# Reshaping a nanobody against an Actinomycetota SET domain

The target, a SET domain from Actinomycetota: MQVGWLTPQAEVRNAGLKGQGVYALARILAGQTVAAFGGHIVTADQLHELPGWQLERSLQVDHQLFLTTTELEDPADFINHSCQANCGFLGSNMLRSMKDIEIGEELSFDYAMSDSAPYDEFECHCGSPICRGQVQADAWKGPELQQQYAGYFSAYLQHQIDDETRHAH

The starting binder, a nanobody (VHH): QVQLVESGGGLVQAGGSLRLSCAASGSVLFIAKVGWYRQAPGKQRELVAAIALRGRYKYADSVKGRFTLSRDNAKNTVYLQMNSLKPEDTAVYYCNVEIRDDYWGQGTQVTVSS

Structure prediction before any mutation:
């Protein structure tokens, strides 16, 4: 059973209405691995049978496969969504910094980088000036997001983007 | 086992405000989905507001802009600030905490007079 990993240069803190968040303890240079998600693989059918605490901590890793936590206190699970993210995917289950992250800055990724199924849609309150207002399963299809996060989508979703781009022409 | 105690209910005139509190036993709110539900006589229990991990929260359409959910993890307490109250908000309000299981408080009555 795999517990996730969080860089020692960050920690989980109180984030008010978001509950918990992950914040930098030191300056994190661009390109550093900051987190790895743990847990076990479930199918889309099994996902809908999970209790809420596991469902809300699941990460889509393929079209029909999800990584779900088995530990209540897995620090990687507390990394929040932002529509103006500073971390993006390395592979399917790791995050790397997209830019320098300063001490006290919250680490975030855009859930559109990995989500394509409607298992985790919600009204967004990230506070970014470019906030989309909603976190929706089809957001990855937007050309603006594909440009904004080029190279930072989860591997399976980048493959889908590339495939659809070829077929659109 | 998590015990939940609601407080802050009462009688208030329309347009008034109340603040509900839900105190939980143990230090568990930092990993929990927490929320408030309400049940009016003859109706089903309905979601009022919920807050979960990873930046998710929602409000019923009927309370958006009027009610604010918050939590204080150090005090192990969840709050519901209810402003601009309407007679339609009259109900028993229940605190819910979901970890592995659902835990419910006993409820607190809110009555809004016209």
């Amino acid at each position: 059973m795999q517990v996730g990993w969080l860089t020692p240069q960050a920690e989980v803190r109180n984030a008010g209405l978001k509950g918990q968040g992950v914040y930098a303890l030191a300056r994190i240079l661009a390109g550093q691995t900051v987190a790895a998600f743990g847990g076990h693989i479930v199918t889309a059918d099994q996902l809908h049978e999970l209790p809420g605490w596991q469902l809300e901590r699941s990460l889509q890793v393929d079209h029909q496969l999800f990584l779900t936590t088995t530990e209540l206190e897995d620090p990687a699970d507390f990394i929040n969504h932002s529509c103006q993210a500073n971390c993006g995917f390395l592979g399917s289950n790791m995050l790397r910094s997209m830019k320098d992250i300063e001490i006290g800055e919250e680490l975030s990724f855009d859930y559109a980088m990995s989500d394509s199924a409607p298992y985790d849609e919600f009204e967004c309150h990230c506070g970014s000036p470019i906030c989309r207002g909603q976190v929706q399963a089809d957001a990855w299809k937007g050309p603006e997001l594909q440009q904004q996060y080029a190279g930072y989508f989860s591997a399976y979703l980048q493959h889908q983007i590339d495939d659809e781009t070829r077929h659109a022409h | 086992q998590v015990q939940l105690v609601e407080s802050g209910g009462g009688l208030v005139q329309a347009g008034g405000s109340l603040r509900l509190s839900c105190a939980a036993s143990g230090s568990v709110l930092f990993i929990a989905k927490v929320g408030w539900y309400r049940q009016a006589p003859g109706k089903q229990r309905e979601l009022v507001a919920a807050i979960a991990l990873r930046g998710r929260y929602k409000y019923a359409d009927s309370v958006k802009g009027r009610f604010t959910l918050s939590r204080d993890n150090a005090k192990n307490t969840v709050y519901l600030q209810m402003n601009s109250l309407k007679p339609e908000d009259t109900a028993v309000y229940y605190c819910n905490v979901e970890i592995r299981d659902d835990y419910w408080g006993q409820g607190t009555q809110v009555t809004v007079s016209s």

The site mixes greasy target side chains (Leu17, Trp53, Leu72, Phe78) with acidic ones (Glu56, Glu73, Asp77, Asp120). Initially, the binder's CDR1 and CDR3 loops gather around target Leu72, while CDR2 reaches target Phe78, Tyr111 and Asp120. Numbering is sequential along each chain and follows no antibody scheme.

Every structure and change in binding here is computed, not measured. Each variant is built on the best design so far, the current lead, and compared with it.

## F30G

Would F30G be a step backward for this binder? No, it is a predicted step forward, and the variant becomes the current lead.

Phe30 in CDR1 rests against target Glu73, whereas glycine only grazes target Gly19, Gln20 and Phe78. Binder Glu98 also loses its hydrogen bond to the backbone of target Gly52. These losses do not explain the gain; perhaps glycine's flexibility lets the loop settle more comfortably.

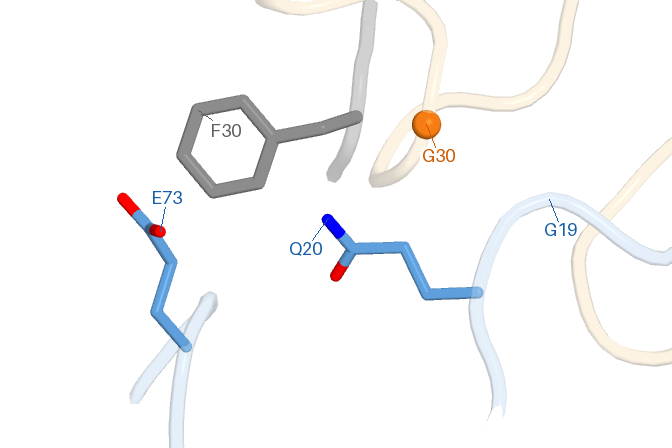
F30G, with the old side chain in gray, the new residue in orange and target Gly19, Gln20 and Glu73 in blue. Each close-up shows one of several predicted models, with close polar atoms joined by dashes; the description keeps to bonds found in a majority of the models.

## G30V+Y57N

If G30V+Y57N were the only difference from the current lead, would binding remain the same? No, it is predicted to fall sharply, and the pair is dropped.

Valine puts a branched side chain on binder position 30, near target Gln20. In CDR2, asparagine replaces the Tyr57 ring that lies against target His125. The variant cannot be placed reliably on the target, and either substitution could be responsible.

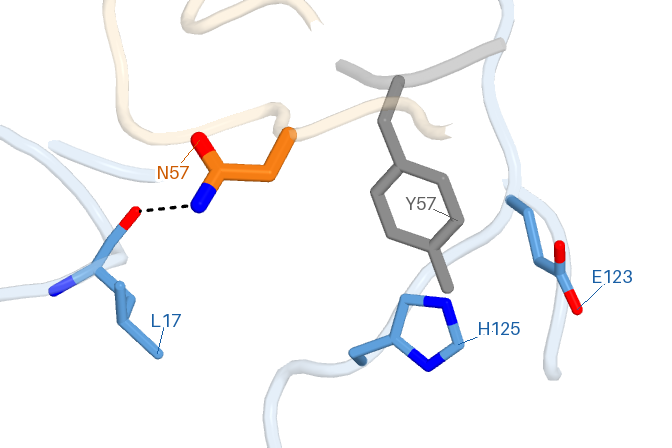
Y57N beside target Leu17, Glu123 and His125.

## R54Y+I99W

Should R54Y+I99W go into the affinity-maturation round? No; it seems to undermine predicted binding severely.

Binder Arg54 hydrogen-bonds to target Tyr111 and to the target backbone at Lys18, Glu56 and Asp77. Tyrosine lacks arginine's charge and spread of hydrogen-bond donors. Meanwhile, tryptophan adds bulk where binder Ile99 meets target Leu72. No dependable complex emerges, so lost bonds and crowding both remain conjecture.

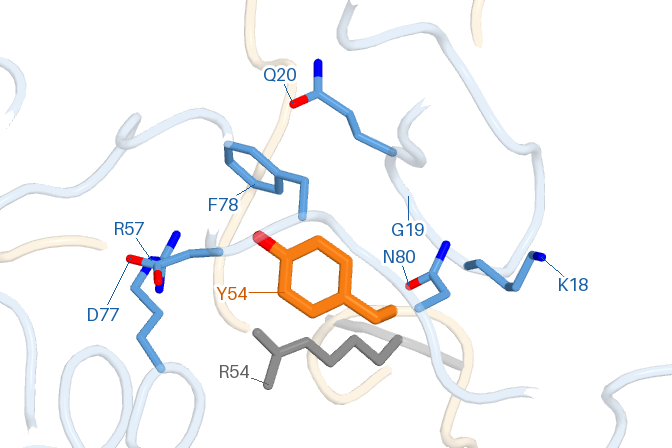
R54Y, laid onto the earlier design's pose, near target Lys18, Arg57, Asp77, Phe78 and Asn80.

## G55L+R100V

Would G55L+R100V be a step backward? Yes, computed binding worsens greatly, and the current lead stays.

Binder Gly55 brushes target Leu17 and Lys18, where leucine may not fit. Binder Arg100 stretches along target Trp53 and Leu72 and hydrogen-bonds to the backbone of target Thr70, a reach that short, nonpolar valine cannot match. The variant's position is too uncertain to confirm either explanation.

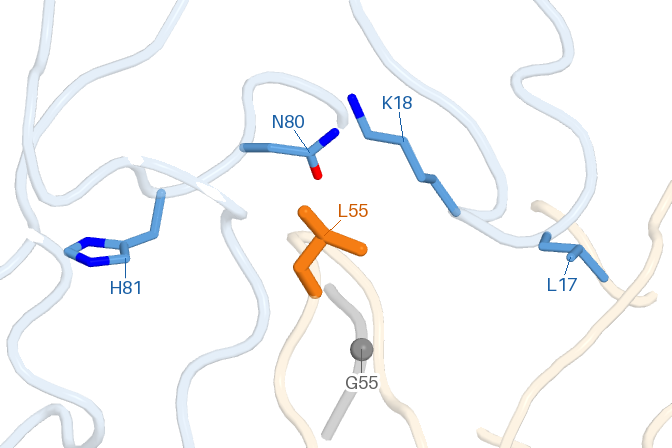
G55L with target Leu17, Lys18, Asn80 and His81.

## G30H+Y57T

With only G30H+Y57T changed, would binding remain the same? No, a steep decrease is expected, so neither substitution is kept.

Histidine returns a ring to binder position 30, while threonine removes the binder ring that meets target His125. The new contacts cannot be established. Both variants lacking binder Tyr57 fare badly, hinting that its ring matters, but both also replace Gly30.

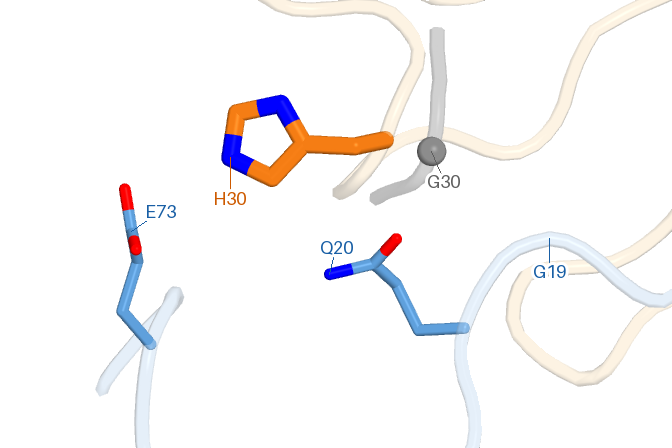
G30H near target Gly19, Gln20 and Glu73.

## L53Y+R54N

Does L53Y+R54N belong in affinity maturation? No; modelled binding suffers heavily.

Binder Leu53 nestles against target Arg57 and Phe78, a spot that may be too tight for tyrosine. Asparagine can donate hydrogen bonds, but is probably too short to link target Asp77 and Tyr111 as binder Arg54 does. The model offers no trustworthy arrangement, and the two effects cannot be separated.

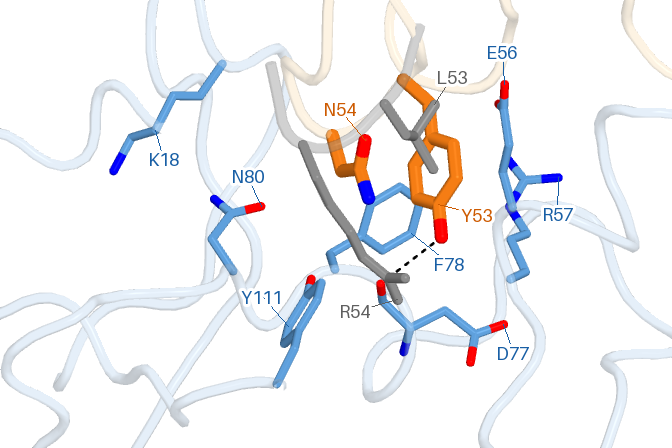
L53Y+R54N among target Glu56, Arg57, Asp77, Phe78 and Tyr111.

## I31V

Would I31V set this binder back? Yes, predicted binding worsens, and isoleucine stays.

Valine in CDR1 preserves the backbone hydrogen bond to target Arg57 and the contact with target Phe78 but, being one carbon smaller, loses target Glu73. Elsewhere, binder Asn73 loses a hydrogen bond to the backbone of target Gly19. A salt bridge gained between binder Lys33 and target Glu56 apparently does not compensate.

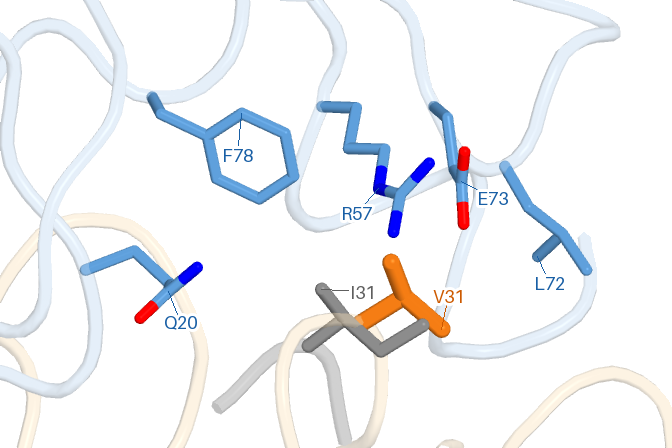
I31V with target Gln20, Arg57, Leu72, Glu73 and Phe78.

## L53F+I99Y

If L53F+I99Y were the only difference, would binding hold steady? No, it would drop greatly in the model, and the pair is discarded.

Aromatic rings replace binder Leu53, next to target Arg57 and Phe78, and binder Ile99, next to target Leu72. No credible binding geometry results. Rings have now accompanied large losses twice at each position, which suggests crowding, although none is tested alone.

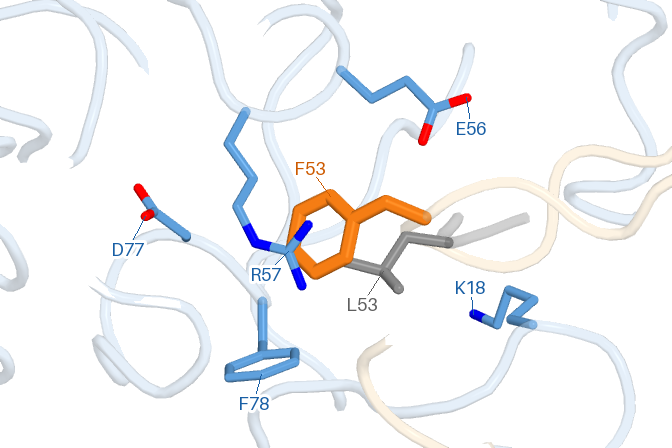
L53F beside target Lys18, Glu56, Arg57, Asp77 and Phe78.

## R56N

Should R56N go forward to affinity maturation? No; it appears to damage computed binding badly.

Binder Arg56 forms a salt bridge with target Asp120 and leans on target Phe122. With short, neutral asparagine there, the binder has no reliable placement. This single substitution ties the loss to position 56, where the acidic surroundings probably favor arginine's charge and length.

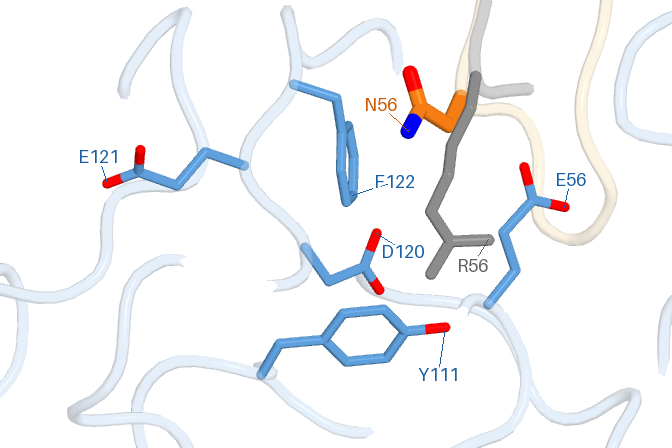
R56N with target Glu56, Tyr111, Asp120, Glu121 and Phe122.

## A52G

Would A52G be a step backward? No, the prediction is more like standing still, and the current lead keeps alanine.

Binder Ala52 only skims target Glu56, and glycine adds just a faint touch on target Lys18. Binder Leu53, Arg54 and Arg56 gain packing against target Glu56, Phe78 and Asp120, respectively, while binder Ile51 loses target Leu17. These adjustments may cancel out.

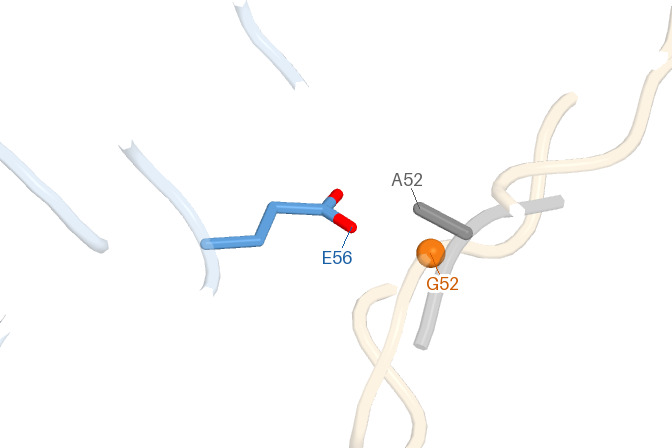
A52G next to target Glu56.

## L29Y+I99T

If L29Y+I99T were the only difference, would binding remain the same? No, a large increase is predicted, making this the current lead.

Binder Leu29 has no consistent partner, but tyrosine lays its ring against target Asn14 and Glu73, polar neighbors that may suit its hydroxyl. Binder Thr99 gives up isoleucine's contact with target Leu72 and merely grazes target Trp53.

The binder also shifts. Its Ala24 meets target Leu17, and its Ile31 trades target Arg57, Glu73 and Phe78 for target Gly16 and a backbone hydrogen bond to Gln20. Tyrosine looks the likelier contributor, but this pair cannot settle that.

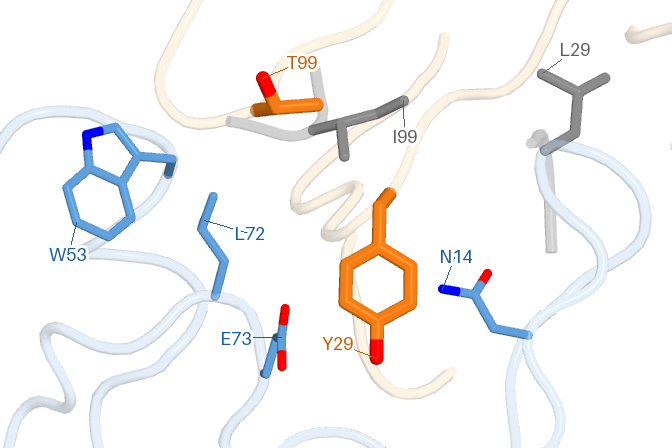
L29Y+I99T, with the old binder laid onto the new pose, near target Asn14, Trp53, Leu72 and Glu73.

## Y29T+K33T

Should Y29T+K33T enter the affinity-maturation round? No; it seems to weaken modelled binding.

Binder Thr33 gains a hydrogen bond to target Glu56, which lysine only brushes in the current lead. However, binder Thr29 loses the ring's contacts with target Asn14 and Glu73. The binder moves, returning its Ile31 to target Arg57 and Glu73 and lifting its Ala24 off target Leu17. The losses plausibly outweigh the new bond.

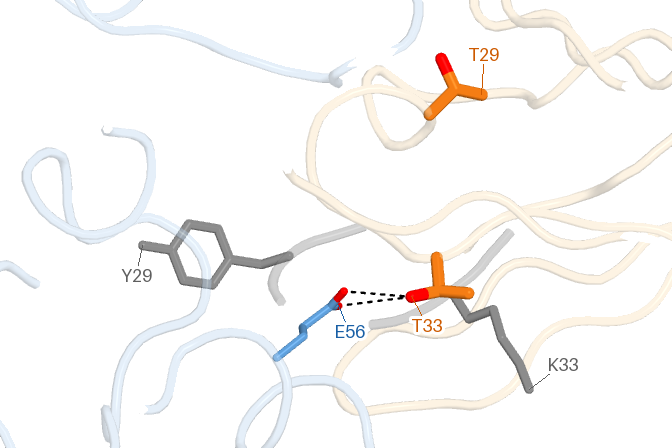
Y29T+K33T beside target Glu56, with the old binder laid onto the new pose.

## G30S+R100H

Would G30S+R100H be a step backward? Yes, a long one by prediction, and the current lead stands.

Binder Gly30 now makes a backbone hydrogen bond to target Arg57, in a geometry serine might disturb. Histidine, shorter and usually neutral, may miss binder Arg100's contacts with target Trp53, Leu72 and the Thr70 backbone. The complex is too uncertain to show what replaces them.

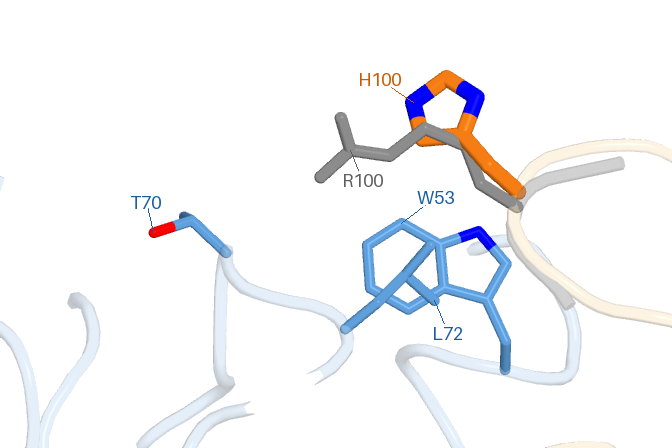
R100H with target Trp53, Thr70 and Leu72.

## Y29L+I31V

With Y29L+I31V as the only difference, would binding stay level? No, it is expected to decrease sharply, so the pair is left behind.

Binder Leu29 fails to hold target Asn14 and Glu73. As the binder shifts, its position 31 leaves target Gly16 and Gln20 for Arg57, Glu73 and Phe78, and its Ala32 loses target Trp53 and Glu56. Binder Thr99 is still present, so it evidently cannot secure the newer orientation against these changes.

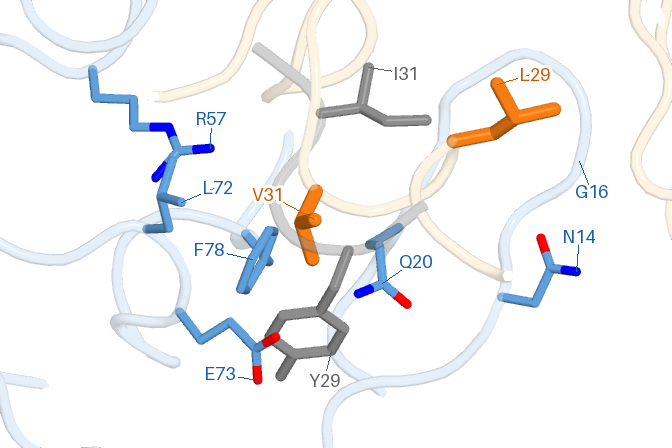
Y29L+I31V among target Asn14, Gly16, Gln20, Arg57, Glu73 and Phe78.

## Y29M

Should Y29M go into affinity maturation? No; it seems to erode predicted binding.

Methionine is long and flexible, yet finds no lasting contact where binder Tyr29 meets target Asn14 and Glu73. The binder shifts again, and its Ile31 returns from target Gly16 and Gln20 to its earlier partners. This variant isolates position 29, supporting the inference that tyrosine anchors the newer orientation.

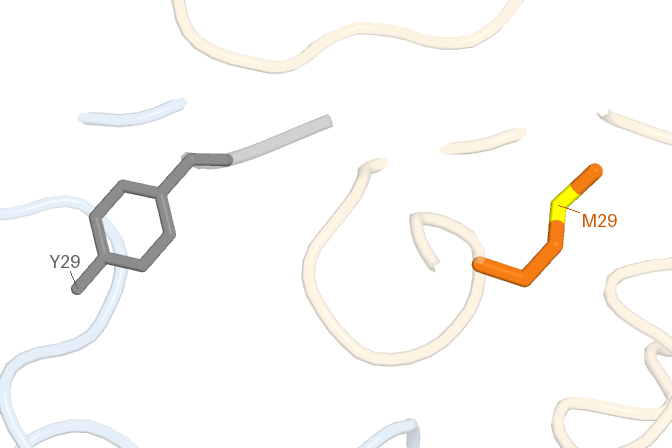
Y29M, with the old binder laid onto the new pose and no target residue close enough to draw.

## A32H+R56V

Would A32H+R56V move the binder backward? Yes, computed binding becomes far worse, and both substitutions are rejected.

Binder Ala32 sits against target Trp53 and Glu56, perhaps leaving little room for histidine. Binder Arg56 now forms salt bridges with target Glu56 and Asp120, which valine cannot make. No convincing complex is found, echoing R56N, though histidine's share is unknown.

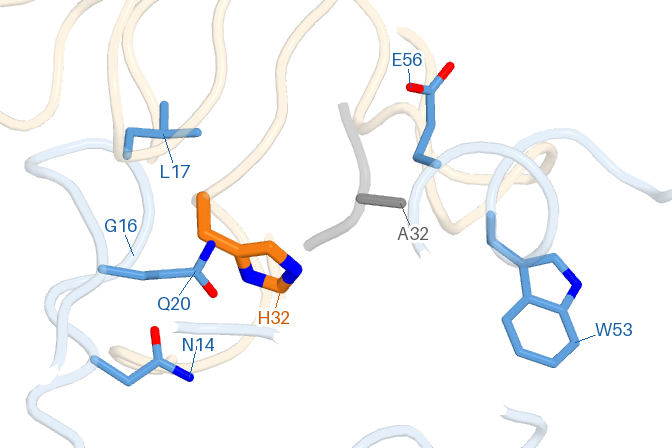
A32H, laid onto the earlier design's pose, near target Leu17, Gln20, Trp53 and Glu56.

## V34A+A52K

If V34A+A52K were the only difference, would binding remain the same? No, it is predicted to increase, and the variant becomes the current lead.

Where alanine hardly reaches, binder Lys52 lies along target Glu56 and forms a salt bridge with it. Binder Ala34 keeps only a trace of valine's contact with target Leu17. Binder Arg54 gains contact with target Arg57, while binder Lys58 exchanges salt bridges to target Glu56 and Asp120 for a hydrogen bond to the target's Glu121 backbone. The new charge pairing may help, but neither substitution is tested alone.

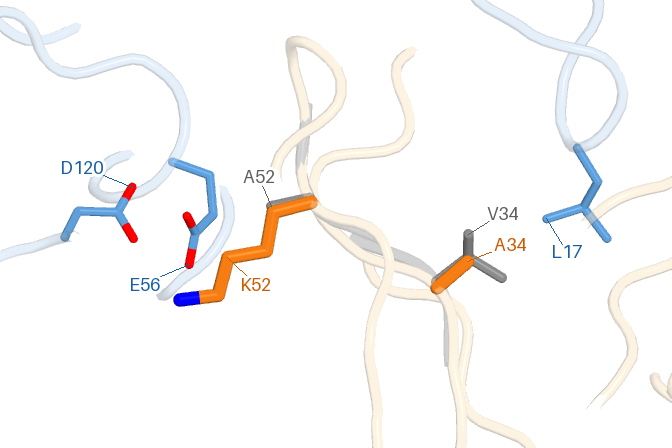
V34A+A52K with target Leu17, Glu56 and Asp120.

## The resulting design and what the target wants

The overall best design carries L29Y+F30G+V34A+A52K+I99T. It is predicted to bind far better than the start, through a confidently modelled interface.

Its sequence: QVQLVESGGGLVQAGGSLRLSCAASGSVYGIAKAGWYRQAPGKQRELVAAIKLRGRYKYADSVKGRFTLSRDNAKNTVYLQMNSLKPEDTAVYYCNVETRDDYWGQGTQVTVSS

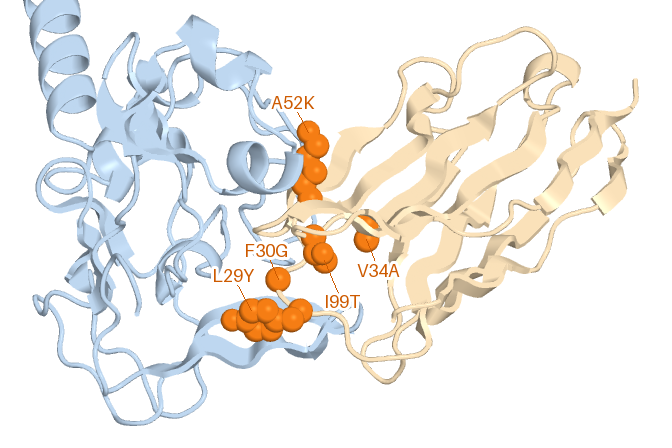
The whole final complex, with the target pale blue, the binder pale orange and side chains that differ from the start as orange spheres.

In CDR2, the predictions favor long, positive side chains: Arg54 for target Asp77, Tyr111 and nearby backbone, Arg56 for target Glu56 and Asp120, and probably Lys52 for target Glu56. Binder Arg56 has the most direct support. Alongside them, binder Leu53 covers target Phe78, and binder Tyr57 meets target His125.

In CDR1, they favor Tyr29 against target Asn14 and Glu73, flexible Gly30, Ile31 against target Gly16 and Leu17, and probably small Ala32. In CDR3, Glu98 bonds to the target backbone at Gly52 and Trp53, and Arg100 rests on that tryptophan.

The predictions argue against trading binder Arg56 for a short, neutral residue, removing the Tyr29 ring or trimming Ile31. More tentatively, since the evidence comes from paired substitutions, they discourage rings at binder positions 53 and 99, bulk at 32 and 55, and replacing Arg54, Tyr57 or Arg100.